The surface this binder covers on eukaryotic translation initiation factor 4E is made of a helical stretch, neighbouring strands and the loops around them. Tyrosines and phenylalanines are plentiful there, interspersed with aliphatic, polar and charged side chains. The binder is a helical miniprotein of 81 residues.

Target sequence: MRNNIIMGYEIDNQWKLWYHSIKDNNWTKSSYNELYTVQNLFDYYFITNHFKQNHYQNGMFFLMKENVFPNWEDPRNREGGCLSFKVRSCNILNEWNELLLRCITNNILNHGNESINGISISPKKEFNIVKIWFANNKPNDHKGNYNGFGNDFQLSNSIYKKHDI

Starting binder sequence: MDDDDDEIEAYLRVLRNVSNNSSSLSEVAAKMARLALIDLKRIRKATDDKKIILAAMLLFARALDKSKKSWDKFERILDDD

In silico complex, binder last:
């Protein structure tokens, strides 16, 4: 975190925040709503100051690289997989906001952050499923470089799944 | 340049005005404005290059405008559900 503050308030990539209603049974491109573009730390402050725990408990959010659509069918996602976590309700906001920051500052992994296409959060009845989306299917490398944090974002609390047709 | 200083102070006045709005969007914008003022103060201590200071102010102004448009869109989506 401190190194990215030294690089100023701009970040290396442009990220898009997408929303999908849990009440919308369509899963076409038109059912995903592009909400915001994140390119600097002031954009990150918008997310952390507007979106609250109840929003994440009642809707699906995706932060993806500018040119990656938030579904597995996107060619840039098709050959990859996800590292998935269950995140308990009591810390959804704090731990998701930390993951967001690590994503946009290339600090989720020690090495290989360029293989991360995005992150997502989806509600379940009593918890959220959070995913880290990878462009390639190299789970041993991804796990070996992963820096765990918080209560729920520890590697021991994760499952890796290749995208299946 | 004194013109650059005047522009910085004019921008700071705008941030204070936004921070005083009582609506819920204005409350979130006020928090963002306070964070931006803290960050701009740090930048002004670290450099005398006013182009860098004004570039940071431009980044925040864009974020503030985008945030209002994004939040209005999100609220409409929630209302349509």
């Amino acid at each position: 975190m401190r190194n990215n503050i030294i690089m100023g308030y701009e970040i290396d990539n442009q990220w898009k925040l997408w929303y999908h209603s849990i009440k919308d049974n369509n899963w076409t491109k038109s059912s995903y709503n592009e909400l915001y573009t994140v390119q600097n730390l002031f954009d990150y402050y918008f997310i952390t100051n507007h979106f609250k725990q109840n929003h994440y408990q009642n809707g699906m959010f995706f932060l993806m690289k500018e040119n990656v659509f938030p579904n597995w069918e996107d060619p840039r996602n098709r050959e990859g997989g996800c590292l998935s976590f269950k995140v308990r309700s009591c810390n959804i906001l704090n731990e998701w906001n930390e993951l967001l920051l690590r994503c946009i500052t290339n600090n989720i992994l020690n090495h290989g952050n360029e293989s991360i296409n995005g992150i997502s959060i989806s509600p379940k009845k009593e918890f959220n499923i959070v995913k880290i989306w990878f462009a390639n299917n190299k789970p041993n490398d991804h796990k070996g470089n992963y820096n765990g944090f918080g209560n729920d974002f520890q590697l021991s609390n994760s499952i890796y799944k290749k995208h299946d047709i | 340049m004194d013109d650059d200083d005047d522009e910085i102070e004019a921008y700071l006045r705008v941030l204070r005005n936004v921070s005083n709005n009582s609506s819920s969007l204005s409350e979130v914008a006020a928090k963002m404005a306070r964070l931006a003022l803290i960050d701009l103060k740090r930048i002004r201590k670290a450099t005398d290059d006013k182009k860098i200071i004004l570039a940071a102010m431009l980044l925040f102004a864009r974020a503030l405008d985008k945030s209002k448009k994004s939040w209005d869109k999100f609220e409409r989506i929630l209302d349509d559900d």

Every structure and outcome here is a computational prediction, and none comes from an assay. Each variant is compared with the working design, meaning the best one so far. At first that is the starting sequence, which has no reliable modelled placement on the target.

## Variant 1: M32L, L35M, A63N

Methionine and leucine trade places in the binder's helix 2, and A63N puts an amide on helix 3. What the old residues touch is unknown. The variant scores below the starting design. It has no dependable pose either, so contacts cannot explain the difference.

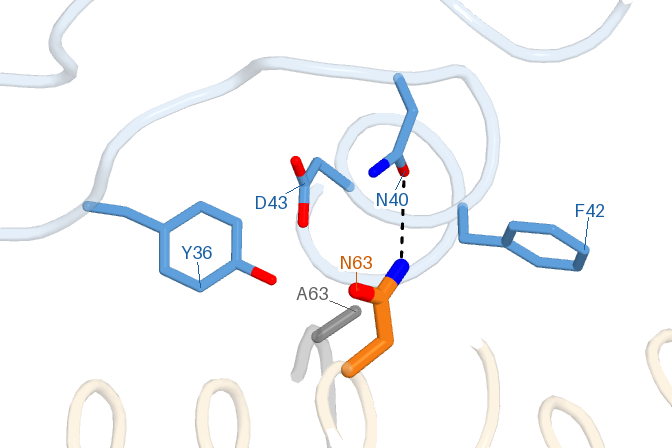
A63N near target Y36, N40, F42 and D43, with the old side chain in gray, the new one in orange and target residues in blue. Throughout, dashed lines are the polar contacts of just the one model drawn; the text goes by what most predictions agree on, which may be fewer bonds.

## Variant 2: D39A, A63E

D39A removes a negative charge from helix 2, while A63E adds one to helix 3. The pair is predicted to be deleterious. The binder's position stays uncertain, and the effects of the two mutations cannot be separated.

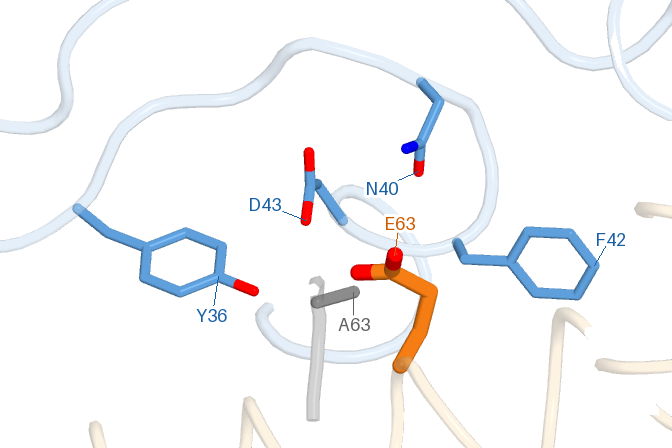
A63E with target Y36, N40, F42 and D43.

## Variant 3: L59F, K66N

On helix 3, a leucine becomes aromatic and a lysine becomes a shorter, neutral asparagine. The calculation disfavors the combination, and offers no trustworthy interface from which to read a cause.

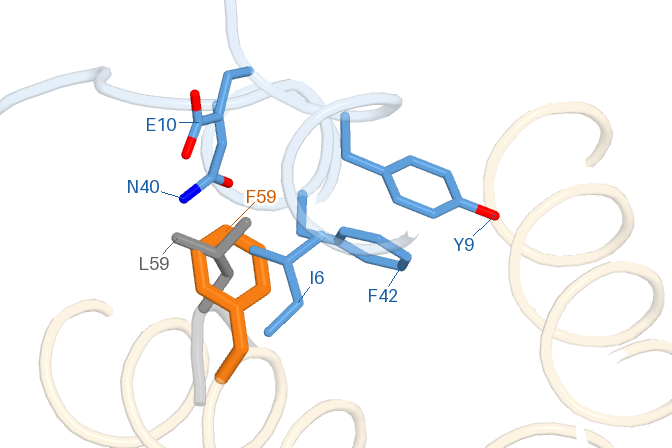
L59F beside target I6, Y9, N40 and F42.

## Variant 4: L59F, F60L, S67N

L59F and F60L move a phenyl ring one position earlier in helix 3, and S67N enlarges a small polar residue. This is a poorer predicted binder than the start. It too lacks a settled placement, and the starting sequence remains the working design.

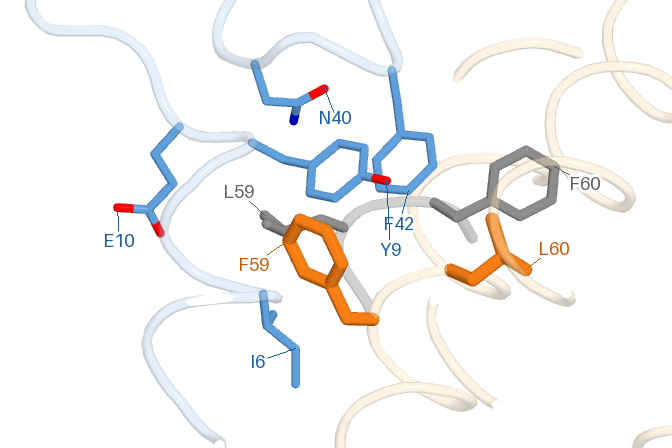
L59F and F60L near target I6, Y9, N40 and F42.

## Variant 5: L59F, L78I

Here L59F comes with L78I, which moves a side-chain branch closer to the backbone near the end of helix 3. Neither leucine has known contacts. The pair is predicted to be beneficial and becomes the working design.

The binder now takes a well-defined pose. Its F59 rests against target I6, Y9, N40 and F42, while its I78 sits among target Y19, L35, F51 and F61. Two well-separated hydrophobic anchors plausibly hold the helix in place. L59F has not sufficed in other combinations, but L78I is untested alone, so the credit belongs to the pair.

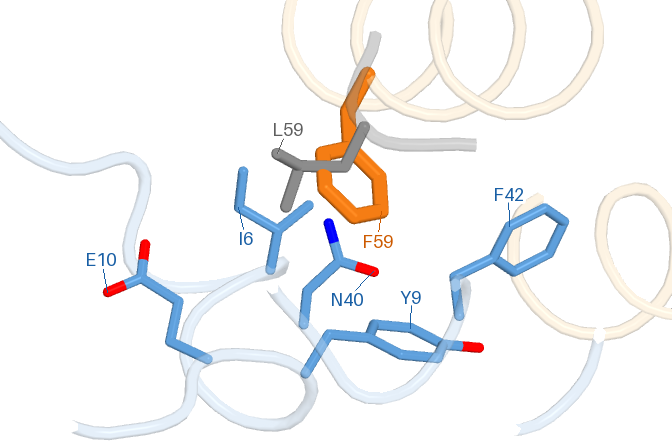
L59F among target I6, Y9, N40 and F42.

## Variant 6: L64M, K66E

L64M replaces a helix 3 leucine lying against target F42. K66E reverses the charge of a lysine that touches target Y36, hydrogen-bonds to Q39 and the backbone of T37, and forms a salt bridge with D43.

The variant scores far below the working design, and its placement becomes unreliable. A glutamate cannot donate those hydrogen bonds and would probably be repelled by target D43, although the methionine may also contribute.

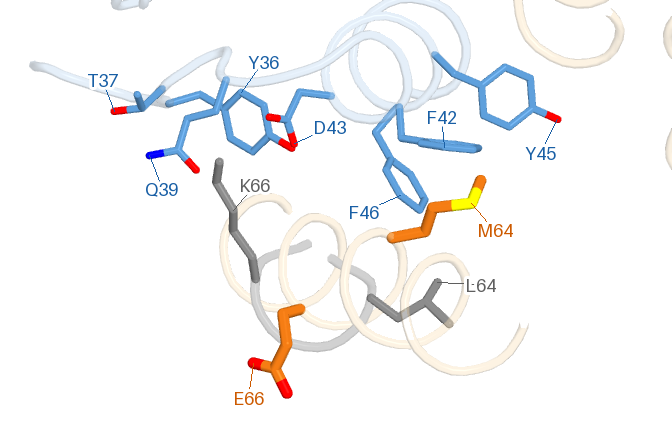
K66E and L64M with target Y36, T37, Q39, F42 and D43.

## Variant 7: V28T, K31Q, T47V

On helix 2, V28T alters a valine touching target F46, and K31Q replaces a lysine hydrogen-bonded to target N49. T47V changes a loop residue that only grazes target I5.

Together they are predicted to be very harmful, and no clear pose survives. Threonine matches valine in size but brings a hydroxyl to a nonpolar contact, while glutamine may be too short to keep the lysine's hydrogen bond.

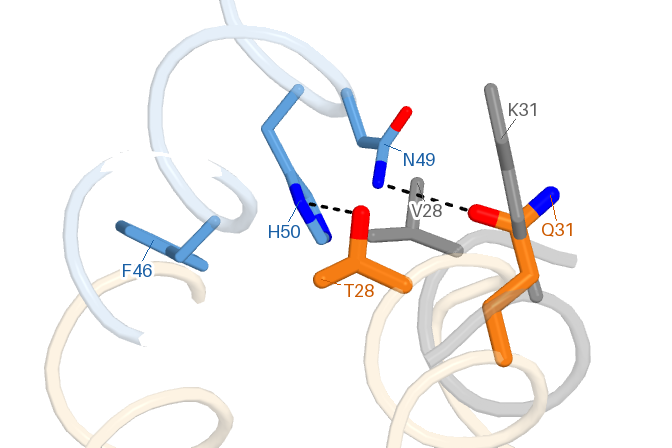
V28T and K31Q near target F46, N49 and H50.

## Variant 8: M32I, L35K, L64E

All three mutated binder residues touch target F42. From helix 2, M32 also reaches target Y45 and F46, and the binder's L35 reaches Y45, while L64 approaches from helix 3.

The calculation strongly disfavors this variant and cannot place it with confidence. The likely problem is putting two charges against aromatic side chains, where they would have to shed water. The shorter, branched isoleucine could add to the cost.

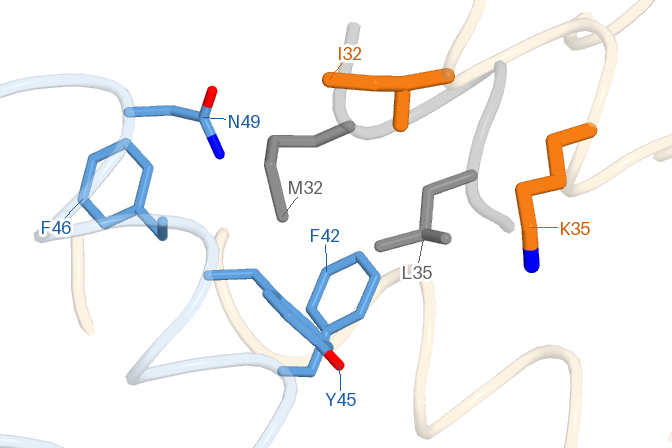
M32I and L35K, overlaid on the earlier design's pose, with target F42, Y45, F46 and N49.

## Variant 9: V28E, L64H

V28E puts an acid where valine meets target F46, and L64H puts a polar ring where leucine meets target F42. The result is a much poorer predicted binder with no dependable pose. Both mutations make a hydrophobic contact more polar, which probably suits neither phenylalanine.

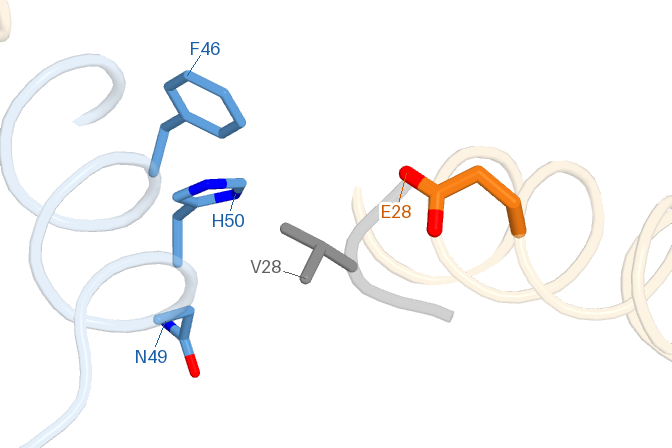
V28E, overlaid on the earlier design's pose, near target F46, N49 and H50.

## Variant 10: L35F, S67Q, W71Y

L35F enlarges the helix 2 leucine that contacts target F42 and Y45. On helix 3, S67Q lengthens a serine touching target F46, and W71Y replaces a tryptophan with no consistent target contact.

The variant scores far above the working design and takes its place, carrying all three mutations forward. The binder's F35 keeps the leucine's partners and adds target Y9. Its Q67 still meets target F46, and its Y71 now lies against F46 and H50. Elsewhere, binder F59 loses its packing with target I6, as does binder K73 with target L35.

The new rings seem to knit the binder into the target's aromatic surface, one from each helix, though no single mutation can be credited.

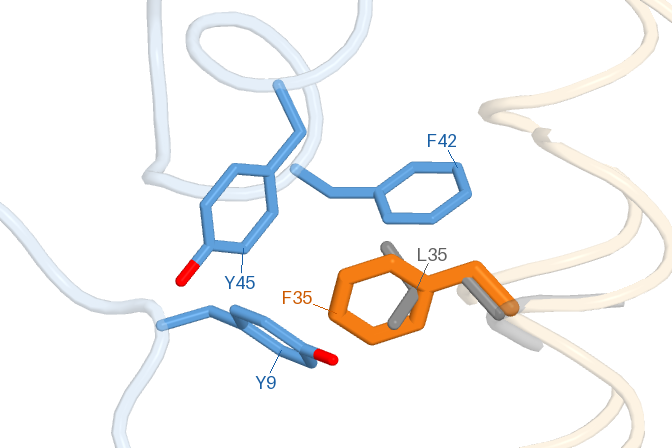
L35F with target Y9, F42 and Y45.

## Variant 11: L15I, N17A, I52E

L15I and N17A change helix 1 residues that make no lasting contact with the target. I52E replaces a helix 3 isoleucine resting on target I6.

The set is predicted to be deleterious. Both helix 1 positions stay out of the interface, and E52 now meets target N3, with a backbone hydrogen bond. Target I6 also loses binder I43, though it regains F59. The new polar contact may not repay the lost hydrophobic packing.

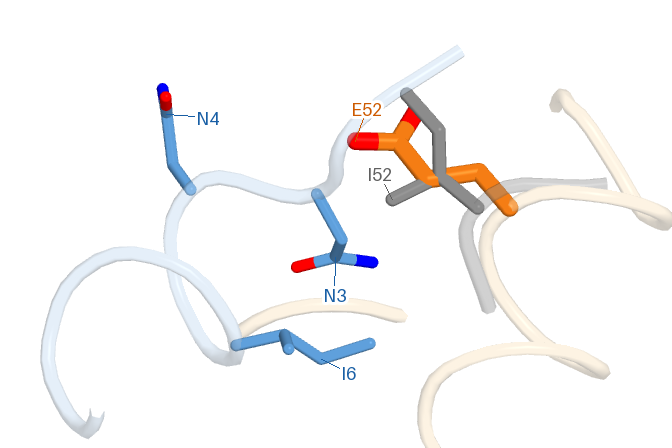
I52E near target N3, N4 and I6.

## Variant 12: M32L, I77T

M32L shortens the helix 2 methionine spanning target F42, Y45 and F46. I77T puts a smaller, more polar residue where helix 3 meets target Y19, N33 and L35.

This is a far poorer predicted binder. T77 keeps the same neighbours, but L32 no longer reaches target Y45 and the pose shifts. Binder V28, I43 and F59 lose touch with target H50, I6 and F42, respectively. Methionine's long, flexible chain may fit between the rings better than leucine can, although the threonine could share the blame.

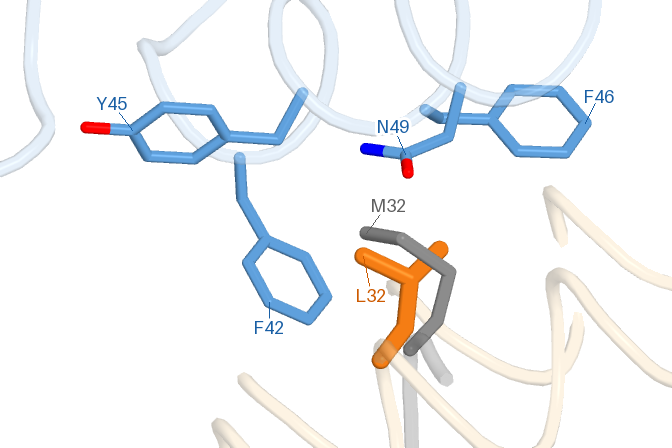
M32L among target F42, Y45, F46 and N49.

## Variant 13: D5E, K51E

D5E lengthens an acid on helix 1, and K51E reverses a charge on helix 3. Neither old residue has a steady partner on the target.

The pair is predicted to be neutral, and the working design is kept. E51 gains a salt bridge with target R2, while binder I43 parts from target I6. The two changes may offset each other, or the bridge may be worth little, as is common where water competes for the charges.

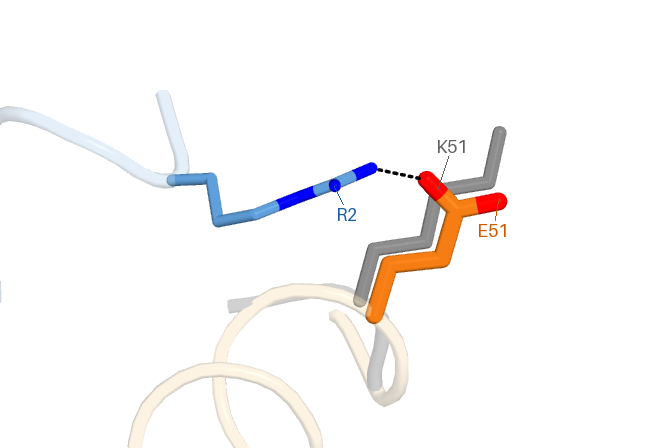
K51E with target R2.

## Variant 14: D39H, A46R, F74I

On helix 2, D39H replaces an aspartate hydrogen-bonded to target Y9, and A46R changes a residue outside the interface. On helix 3, F74I removes a ring surrounded by target L35, Y36, F46, H50 and F51.

The variant scores below the working design. H39 keeps the hydrogen bond and R46 finds no regular partner, but I74 fails to reach target Y36. Binder Q67 picks up target Y36 and F42, while binder I43 and F59 lose target I6 and F42, respectively. One reasonable reading is that isoleucine underfills a site suited to a ring.

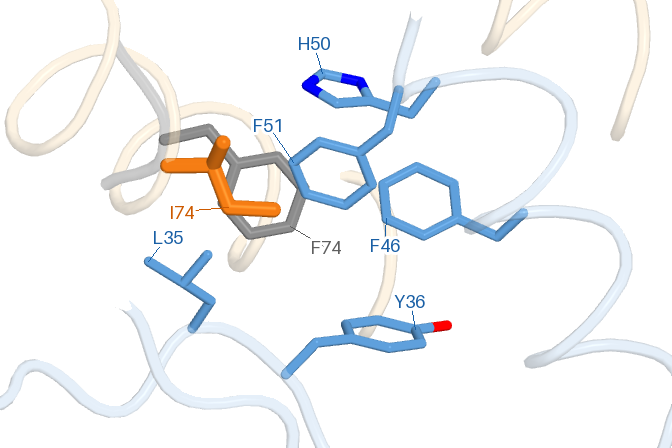
F74I among target L35, Y36, F46, H50 and F51.

## Variant 15: M32L, D65K

M32L changes the methionine against target F42, Y45 and F46, this time alongside D65K, a charge reversal at a helix 3 position with no stable target contact.

The calculation heavily disfavors the pair, and the pose becomes uncertain. Suspicion falls on position 32 because it sits in the interface, but D65K might disturb the binder's own electrostatics.

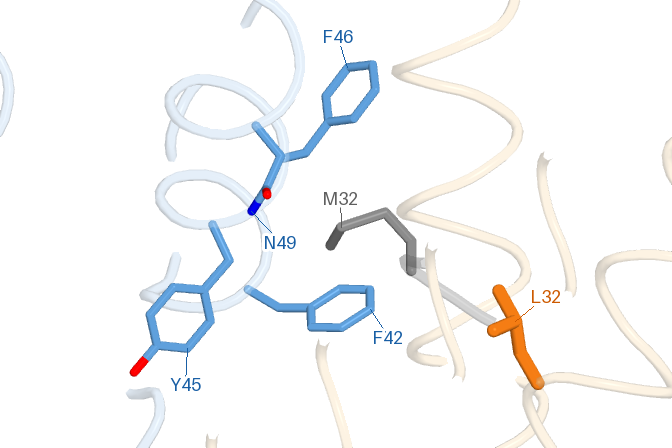
M32L, overlaid on the earlier design's pose, with target F42, Y45, F46 and N49.

## Variant 16: F59V, K73N

Both mutations shorten helix 3 side chains. F59 nestles against target M7, Y9, N40 and F42, and K73 hydrogen-bonds to the backbone of target E34.

The changes are predicted to be strongly deleterious, leaving no reliable placement. Valine probably cannot cover the surface that the ring does, and asparagine may fall short of the target backbone.

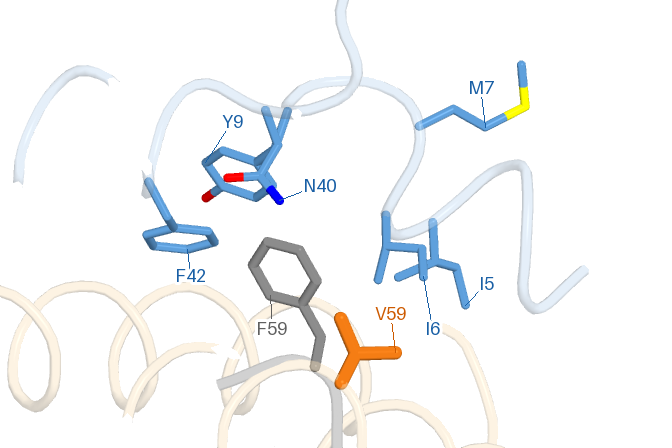
F59V near target I6, M7, Y9, N40 and F42.

## Variant 17: L15I, M32L, D39E

L15I lies on helix 1, outside the interface. On helix 2, M32L alters the contact with target F42, Y45 and F46, and D39E lengthens the acid bonded to target Y9.

The variant scores far below the working design and has no settled pose. Each substitution is chemically conservative, which suggests that exact length and shape matter on this face of helix 2. Every variant that replaces M32 has fared poorly, though always with other mutations present.

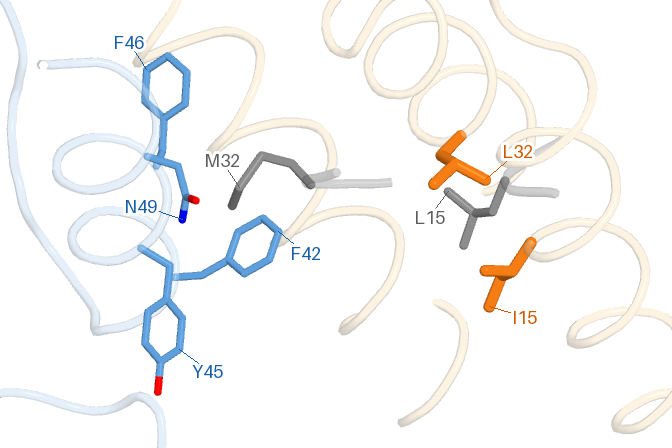
M32L and L15I, overlaid on the earlier design's pose, with target F42, Y45, F46 and N49.

## Variant 18: F35Y, F60L, F74Q

F35Y adds a hydroxyl to the helix 2 ring touching target Y9, F42 and Y45. On helix 3, F60L removes a ring next to target Y9 and F42, and F74Q puts an amide among target L35, Y36, F46, H50 and F51.

The combination is predicted to be very harmful, and the binder can no longer be placed reliably. A polar residue in the largely hydrophobic site around position 74 is a plausible cause, but three aromatic contacts change at once.

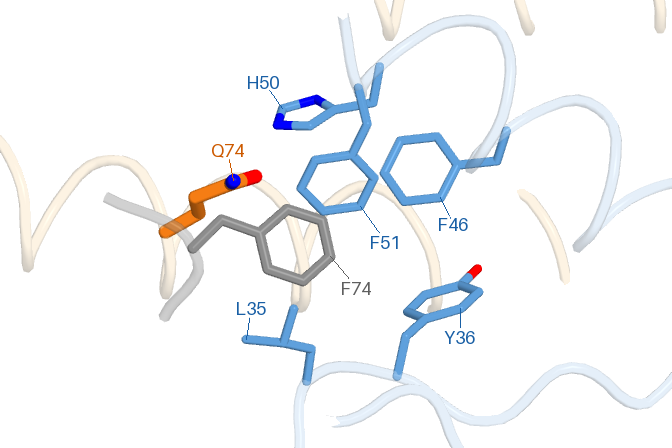
F74Q, overlaid on the earlier design's pose, among target L35, Y36, F46, H50 and F51.

## The final design

The best design is variant 10, which carries L35F, L59F, S67Q, W71Y and L78I. It is a far better predicted binder than the start, with a confidently modelled interface formed mainly by helices 2 and 3.

Final binder sequence: MDDDDDEIEAYLRVLRNVSNNSSSLSEVAAKMARFALIDLKRIRKATDDKKIILAAMLFFARALDKQKKSYDKFERIIDDD

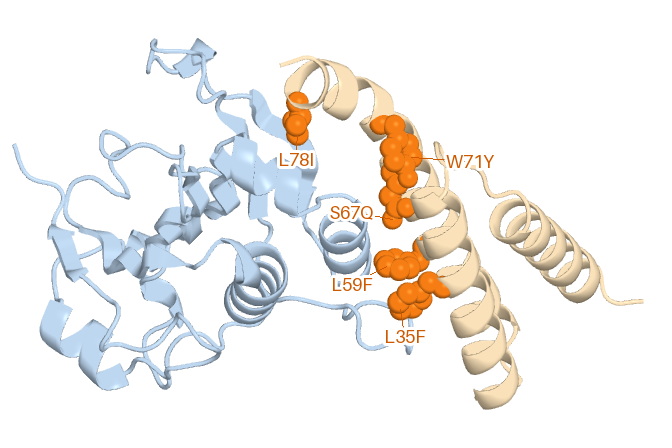
The whole final complex, with the target in pale blue, the binder in pale orange and the side chains that differ from the start as orange spheres.

## What this target wants

The predictions favor a broad hydrophobic face rich in aromatic rings. Around target Y9, F42 and Y45, that means phenylalanines at binder positions 35, 59 and 60, a flexible methionine at 32, and nonpolar A63 and L64. Target F46 and H50 are covered by binder V28, Y71 and F74, with Q67 alongside. Binder I77 and I78 extend the packing to target Y19 and L35.

The favored design supplements this face with matched polar groups. Binder K66 offers a positive charge to target D43 and hydrogen bonds to T37 and Q39. Binder K31, D39 and K73 bond to target N49, Y9 and the E34 backbone, respectively, and binder D81 bonds to target Y19 and S21.

The calculations disfavor variants with polar or charged residues at binder positions 28, 35, 52, 64 or 74, smaller side chains at 59 or 74, branched replacements at 32, or an acid at 66. Because every variant combines mutations, these preferences are inferred from patterns, and none is established for a single residue.